Scientist: This site mixes greasy side chains with charged ones and exposed loop backbone, so a binder must cover nonpolar surface without stranding polar groups away from water. The target is a Pseudomonadota HTH merR-type domain-containing protein, and we start from a 64-residue minibinder.

Target: MQLTIGELAKATGVSARSIRHYHNNGLLAAVRACNGYRYFDMQAITQVRQIQRLIATGFSVAEIRRFPDCMLLIEGATFCPETQAIQYQRLKEIEDQISELEQRKARLLETLRQNGHSDGVRLCE

Starting binder: MTEEQKRSLIESARSLNLFRAEFILDELRESGGENDPEKRREAEEEIARRERRTRRIVRWILSQ

Here is the predicted structure of the unmutated complex.
């Protein structure tokens, strides 16, 4: 029914510090009891696992905060309508970053070839 | 999905949405932005956006 942060950590394999971080960033709901402890419902197990997966994929906590809740509530929620749009948008952002880095690499390589030829001797490579 | 699974997911979606709304308002208060009309409007718009998302998610769950 309700889990302490320690029980949630044990169930998910995620540290209590990380779980506290997720809660403090608005990703996990908790109820604070009179004894001062935070309690999480059973659905939090799925939520922690999904957050961990998204972080492993390369999303920051700030990015995960903006996701539709179905991505956190349903394991493997690639079929949730809003999930696909966000994933495709992130994929496009990553592809644009790769293209930008490739262009930077190409410009640096050209600069290095020109500097290698500044002595009037062309090296064959 | 069973009807009980749908009910449980809908309750969780609504509970998380309420928590996120409270979290946004608490962040606004803690930053001192509650007296800044622009920051208040941004927080209210985010809350409204998430409420619309939650309604769409609930409708999607019900259709499963």
């Amino acid at each position: 029914m309700q889990l302490t942060i320690g029980e949630l950590a044990k169930a998910t394999g995620v540290s209590a510090r990380s779980i506290r971080h997720y809660h403090n960033n608005g990703l996990l709901a908790a109820v604070r009891a009179c004894n001062g402890y935070r309690y999480f419902d059973m659905q939090a197990i799925t939520q922690v696992r999904q957050i961990q997966r998204l972080i492993a994929t390369g999303f920051s906590v700030a990015e995960i905060r903006r996701f539709p809740d179905c991505m956190l509530l349903i394991e493997g929620a690639t079929f949730c309508p809003e999930t696909q749009a966000i994933q495709y948008q992130r994929l496009k952002e990553i592809e644009d970053q790769i293209s930008e880095l490739e262009q930077r690499k190409a410009r640096l390589l050209e600069t290095l070839r020109q500097n290698g030829h500044s002595d009037g001797v062309r090296l064959c490579e | 999905m069973t009807e009980e699974q749908k009910r449980s997911l809908i309750e969780s979606a609504r509970s998380l949405n309420l928590f996120r709304a409270e979290f946004i308002l608490d962040e606004l208060r803690e930053s001192g932005g509650e007296n800044d009309p622009e920051k208040r409007r941004e927080a209210e718009e985010e809350i409204a956006r998430r409420e619309r998302r939650t309604r769409r998610i609930v409708r999607w769950i019900l259709s499963q």

Colleague: All the structures and changes in binding here are computed, not measured.

Scientist: In round one, do L16I and E27V reduce the binder's affinity?

Colleague: Yes, predicted affinity falls, so the start remains the running best. Both sit in the binder's first helix: one moves a side-chain branch nearer the backbone, and the other removes a negative charge. Neither design docks convincingly, so contacts cannot explain the drop.

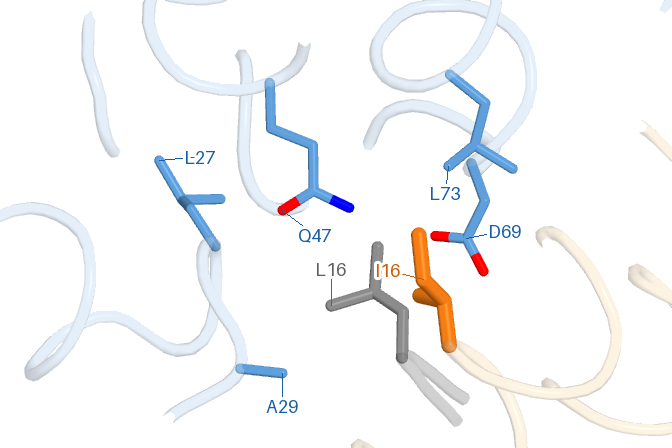
L16I near target Leu27, Asp69 and Leu73, with the old side chain gray, the new one orange and target residues blue. In every panel, a dashed line is a polar contact in that particular model; only those that persist from model to model count as bonds in the text.

Scientist: What do L18R and R53V do to the strength of the complex?

Colleague: They are predicted to strengthen it greatly, and this becomes the running best. The binder now has a defined position, with Val53 in its second helix against target Pro68. Binder Arg18 finds no lasting partner. A small hydrocarbon plausibly suits the proline ring, while losing Leu18 might discourage a competing arrangement. Either substitution could be responsible.

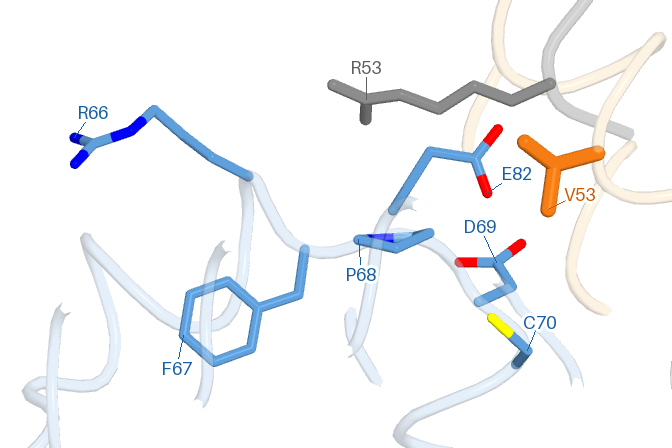
R53V beside target Phe67, Pro68 and Asp69.

Scientist: Do L16R and W60Y sacrifice binding strength?

Colleague: Yes, a great deal in the prediction, and neither is kept. Binder Leu16 rests against target Asp69 and Leu73, while Trp60, on the binder's second helix, covers target Ile74 and Phe79. The variant has no reliable placement. Putting charge beside a leucine and shrinking the aromatic cover could both spoil nonpolar packing.

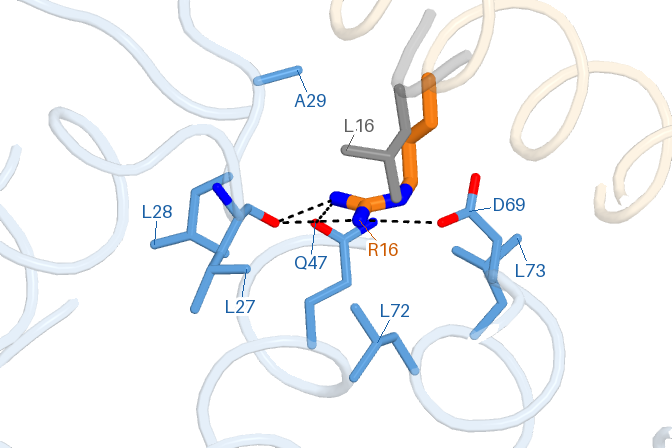
L16R among target Leu27, Asp69, Leu72 and Leu73.

Scientist: If we swap in S15F and R20Y, does the binder hold on any differently?

Colleague: Yes, its modelled hold is far weaker, so the running best stays. Binder Ser15 only grazes target Ala29, but Arg20, on the same helix, hydrogen-bonds to the backbone of target Gly26, Arg65 and Phe67 and forms a salt bridge with Asp69. Tyrosine has neither the charge nor the multiple donors for that job. This may be why the variant finds no clear seat, though added bulk at 15 could contribute.

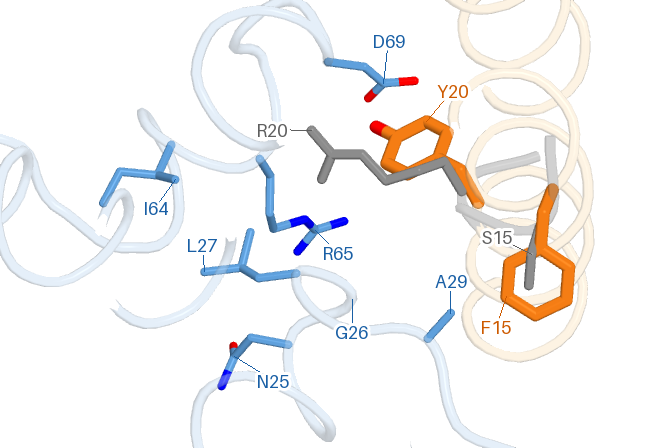
R20Y and S15F with target Gly26, Ala29, Arg65 and Asp69.

Scientist: Does R20Y reduce affinity when paired with L16I instead?

Colleague: Yes, predicted affinity drops sharply, and the pair is discarded. Docking is again uncertain. Two losses sharing R20Y cast suspicion on removing the binder's Arg20 network, but isoleucine may also fit target Asp69 and Leu73 less well than leucine does.

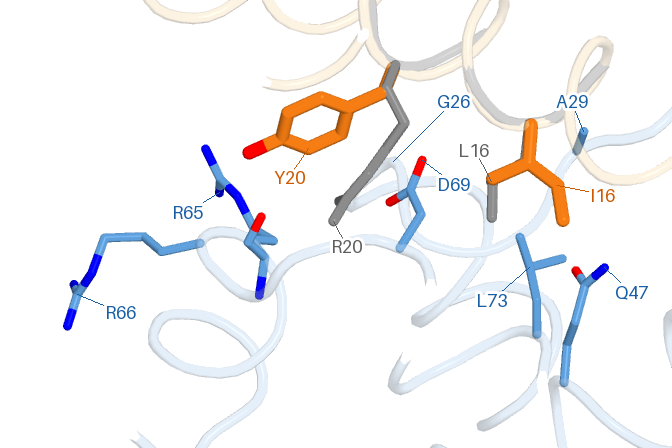
R20Y and L16I laid onto the earlier design's pose, near target Gly26, Arg65, Asp69 and Leu73.

Scientist: What happens to the strength of the complex with A13E and L16V?

Colleague: It is computed to be much weaker, so neither carries forward. Binder Ala13 just reaches target Leu73, and glutamate would bring a charge toward that greasy side chain. Valine shortens the binder's reach from position 16 and is less comfortable in a helix. Both are inferences, since the variant cannot be placed with confidence.

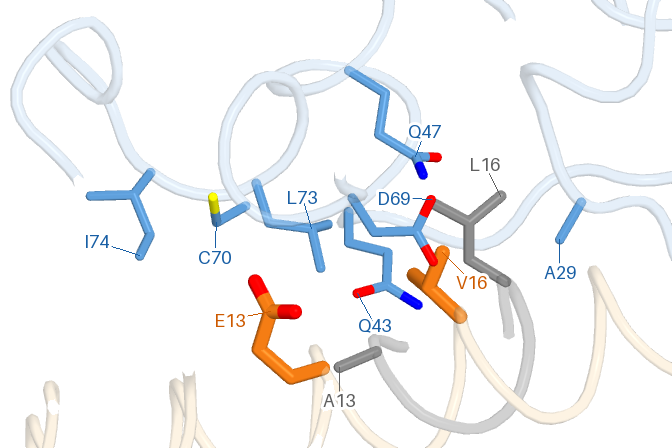
L16V and A13E near target Asp69, Leu73 and Ile74.

Scientist: In round seven, do L16V and F19Y sacrifice strength?

Colleague: Yes, much of the predicted strength goes, and the running best stands. Binder Tyr19 keeps the phenylalanine's contacts with target His23, Gly26, Leu28 and Ala29, even adding a hydrogen bond to the His23 backbone. But binder Val16 only skims target Gln47, Asp69 and Leu73, and binder Phe23 loses touch with target Arg65. An extra hydrogen bond apparently need not make up for thinner packing.

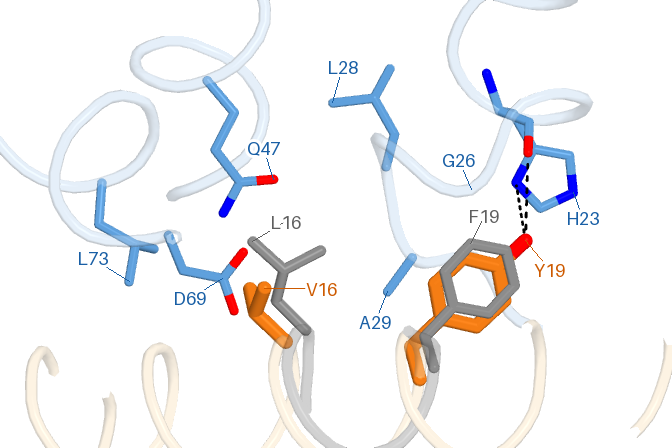
F19Y and L16V with target His23, Leu28, Asp69 and Leu73.

Scientist: With E27Q and R50F swapped in, does the binder's grip change?

Colleague: Yes, it is predicted to loosen greatly, and both are dropped. Binder Glu27 pairs with target Arg65, whereas neutral Gln27 has no stable partner. Arg50, on the binder's second helix, bonds to the backbone of target Arg65, Arg66 and Phe67 and pairs with Asp69; Phe50 merely leans on Arg66. Binder Arg20 also loses its bonds to target Gly26 and Arg65. New hydrogen bonds from binder Arg49 and Thr54 seem too little to replace that network.

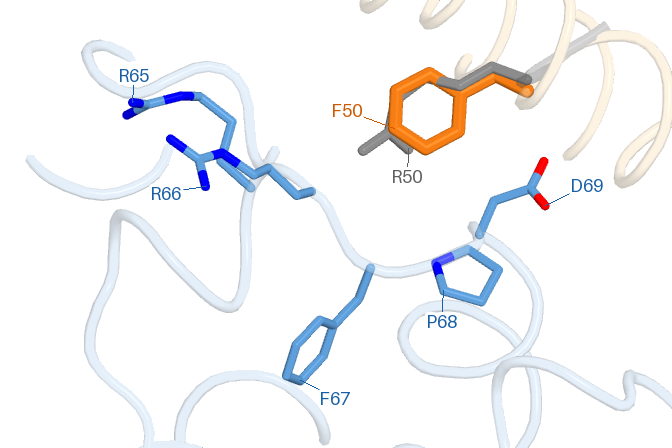
R50F beside target Arg65, Arg66, Phe67 and Asp69.

Scientist: Do S12P and L16R lower affinity?

Colleague: Yes, expected affinity is far lower, leaving the running best unchanged. Binder Ser12 lies against target Gln43 and hydrogen-bonds to Gln47. Proline removes the hydroxyl and tends to disrupt helices, while arginine again puts charge where binder Leu16 meets target Leu73. No dependable complex emerges, and either could be the cause.

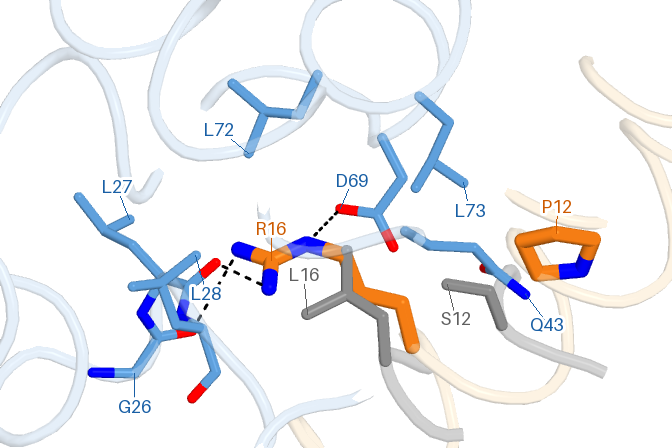
L16R and S12P near target Gln43, Asp69 and Leu73.

Scientist: How do S8Y and F19M affect the strength of the complex?

Colleague: They weaken it severely in the model and are not retained. Binder Ser8 hardly reaches target Gln43, but binder Phe19 spreads across target His23, Gly26, Leu28 and Ala29. Flexible methionine may be a poor replacement for that flat ring. With the variant's position unresolved, I cannot exclude trouble from the bulky Tyr8.

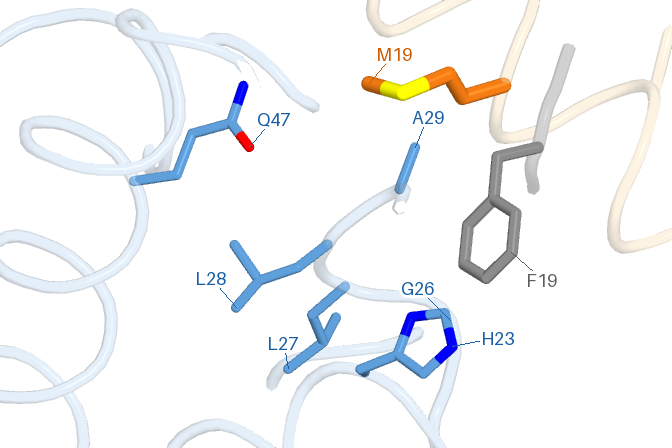
F19M near target His23, Gly26, Leu28 and Ala29.

Scientist: Is binding strength sacrificed with R20W and W60M?

Colleague: Yes, the predicted loss is large, so we keep the running best. No trustworthy docking remains. Tryptophan cannot reproduce binder Arg20's salt bridge to target Asp69, and methionine offers target Ile74 and Phe79 less surface than binder Trp60 does. The pair probably disturbs a polar and a nonpolar anchor together.

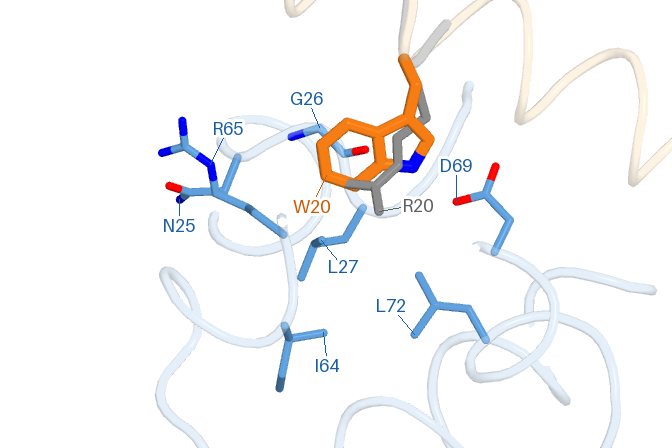
R20W laid onto the earlier design's pose, near target Gly26, Arg65 and Asp69.

Scientist: If we try N17K and F19G, does the binder hold the target differently?

Colleague: Yes, its computed hold is much poorer, and the variant is set aside. Binder Lys17 only brushes target Asp69, as asparagine does, so the added charge gains no salt bridge. Binder Gly19 gives up all the ring's packing around target His23 and Leu28. That looks the likelier cause, especially as glycine also tends to loosen helices.

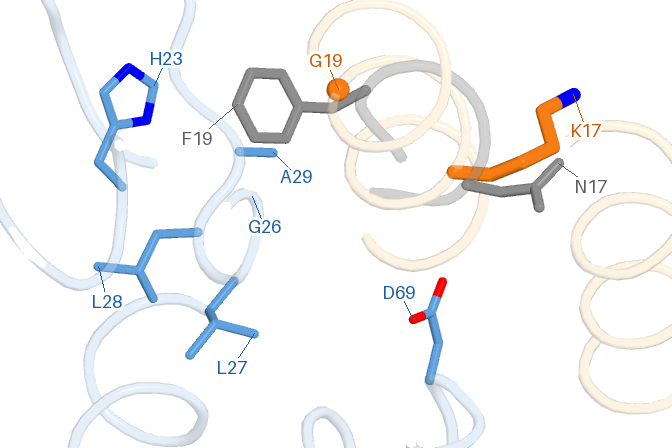
F19G and N17K with target His23, Leu28, Ala29 and Asp69.

Scientist: In round thirteen, do E11S and R56E reduce affinity?

Colleague: No, they raise predicted affinity, giving a new running best. On the binder's second helix, Arg56 forms a salt bridge with target Glu82. Once it becomes glutamate, binder Arg49 takes over that pairing, and Glu56 lightly touches target Phe79 and Pro81. Binder Ile57 loses contact with target Phe79, and binder position 11 has no steady partner before or after. Reduced crowding of positive charges might help, but the contacts don't clearly explain the gain.

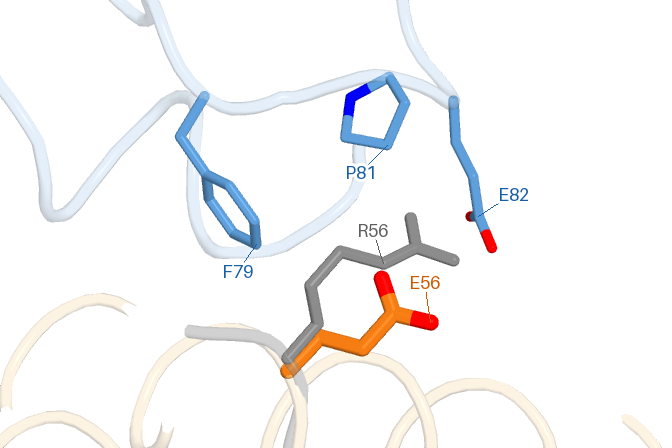
R56E beside target Phe79, Pro81 and Glu82.

Scientist: What do L16F and N17F do to the complex's strength?

Colleague: They strengthen it in the prediction, and both join the running best. Binder Phe16 keeps leucine's contacts with target Asp69 and Leu73 and also reaches Leu27 and Leu72. Binder Phe17 makes no persistent contact. Elsewhere, binder Leu9 and Ile57 meet target Ile74, and Ile57 regains Phe79, though binder Arg50 loses its backbone bond to target Arg66. I infer that position 16 rewards nonpolar reach, which fits the losses with valine, isoleucine and arginine, although Phe17 may contribute indirectly.

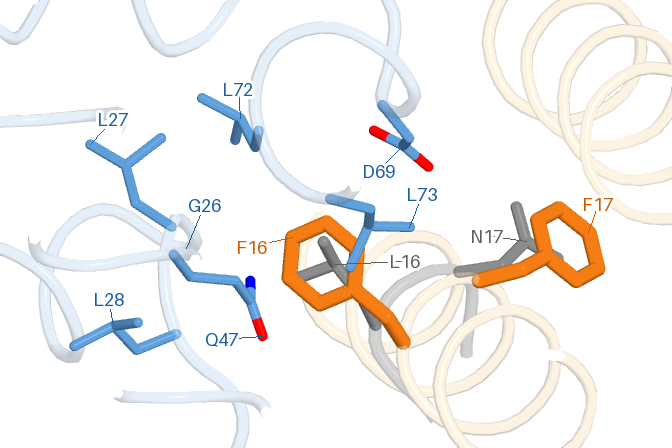
L16F and N17F with target Leu27, Asp69, Leu72 and Leu73.

Scientist: Do F19L and R20K cost binding strength?

Colleague: Yes, modelled strength falls steeply, so neither stays. Of binder Phe19's partners, leucine retains only target Ala29. Binder Lys20 preserves the salt bridge to target Asp69 and the backbone bond to Gly26, but loses the one to Arg65. Binder Phe16 gains contact with target Gln47, evidently without compensating. Greasiness and charge are conserved here, so the ring's breadth, arginine's forked tip, or both probably matter.

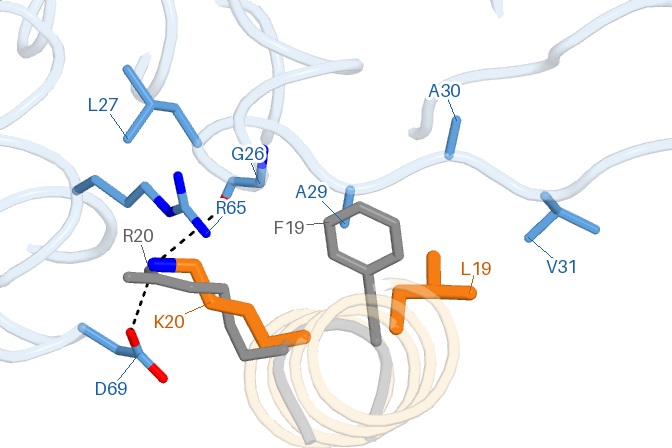
R20K and F19L near target Gly26, Ala29, Arg65 and Asp69.

Scientist: If we swap in F23L and R50F, is the hold any different?

Colleague: Yes, it is predicted to be far weaker, and the running best is retained. Phe23, on the binder's first helix, lies over target Asn24, Asn25 and Gly26, which leucine may cover less well. Phenylalanine cannot supply binder Arg50's salt bridge to target Asp69 or its bonds to the Arg65 and Phe67 backbone. The variant has no well-defined fit. Both rounds containing R50F lose heavily, though neither isolates it.

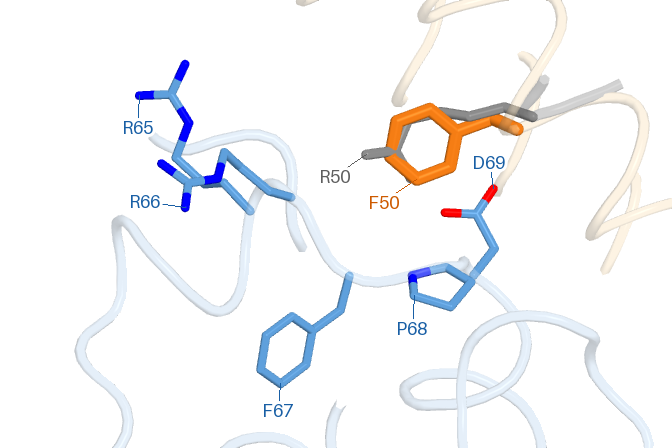
R50F laid onto the earlier design's pose, near target Arg65, Phe67 and Asp69.

Scientist: Which design is best overall?

Colleague: The one carrying E11S, L16F, N17F, L18R, R53V and R56E. It has a confidently modelled interface and is predicted to bind far better than the start.

Its sequence: MTEEQKRSLISSARSFFRFRAEFILDELRESGGENDPEKRREAEEEIARRERVTREIVRWILSQ

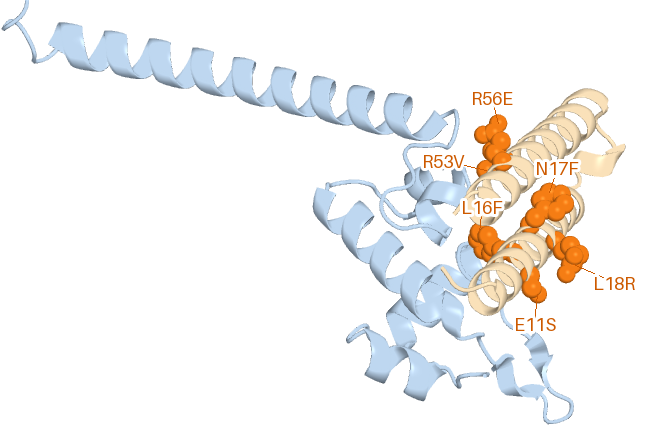
The whole final complex, with the target pale blue, the binder pale orange and side chains that differ from the start as orange spheres.

Scientist: So what does this target want from a binder?

Colleague: The predictions favor aromatic packing around a charged center, with the caution that every substitution comes paired with another. At the center, binder Arg20 and Arg50 both pair with target Asp69 while donating hydrogen bonds to nearby backbone. Around them, binder Phe16 reaches target Leu27, Leu72 and Leu73, and binder Phe19 and Phe23 lie along the target stretch from His23 to Ala29. Binder Ile57 and Trp60 supply nonpolar cover for target Ile74 and Phe79.

At the edges, binder Leu9 meets target Gln43 and Ile74, and binder Ser12 now hydrogen-bonds to target Asp41. Binder Glu27 and Arg49 offer opposite charges to target Arg65 and Glu82, respectively.

The favored designs avoid short, beta-branched or charged side chains at binder position 16, aromatics in place of either central arginine, and proline or glycine at the first helix's contact positions. Even close relatives deserve care: the predictions favor keeping phenylalanine at 19 and arginine at 20.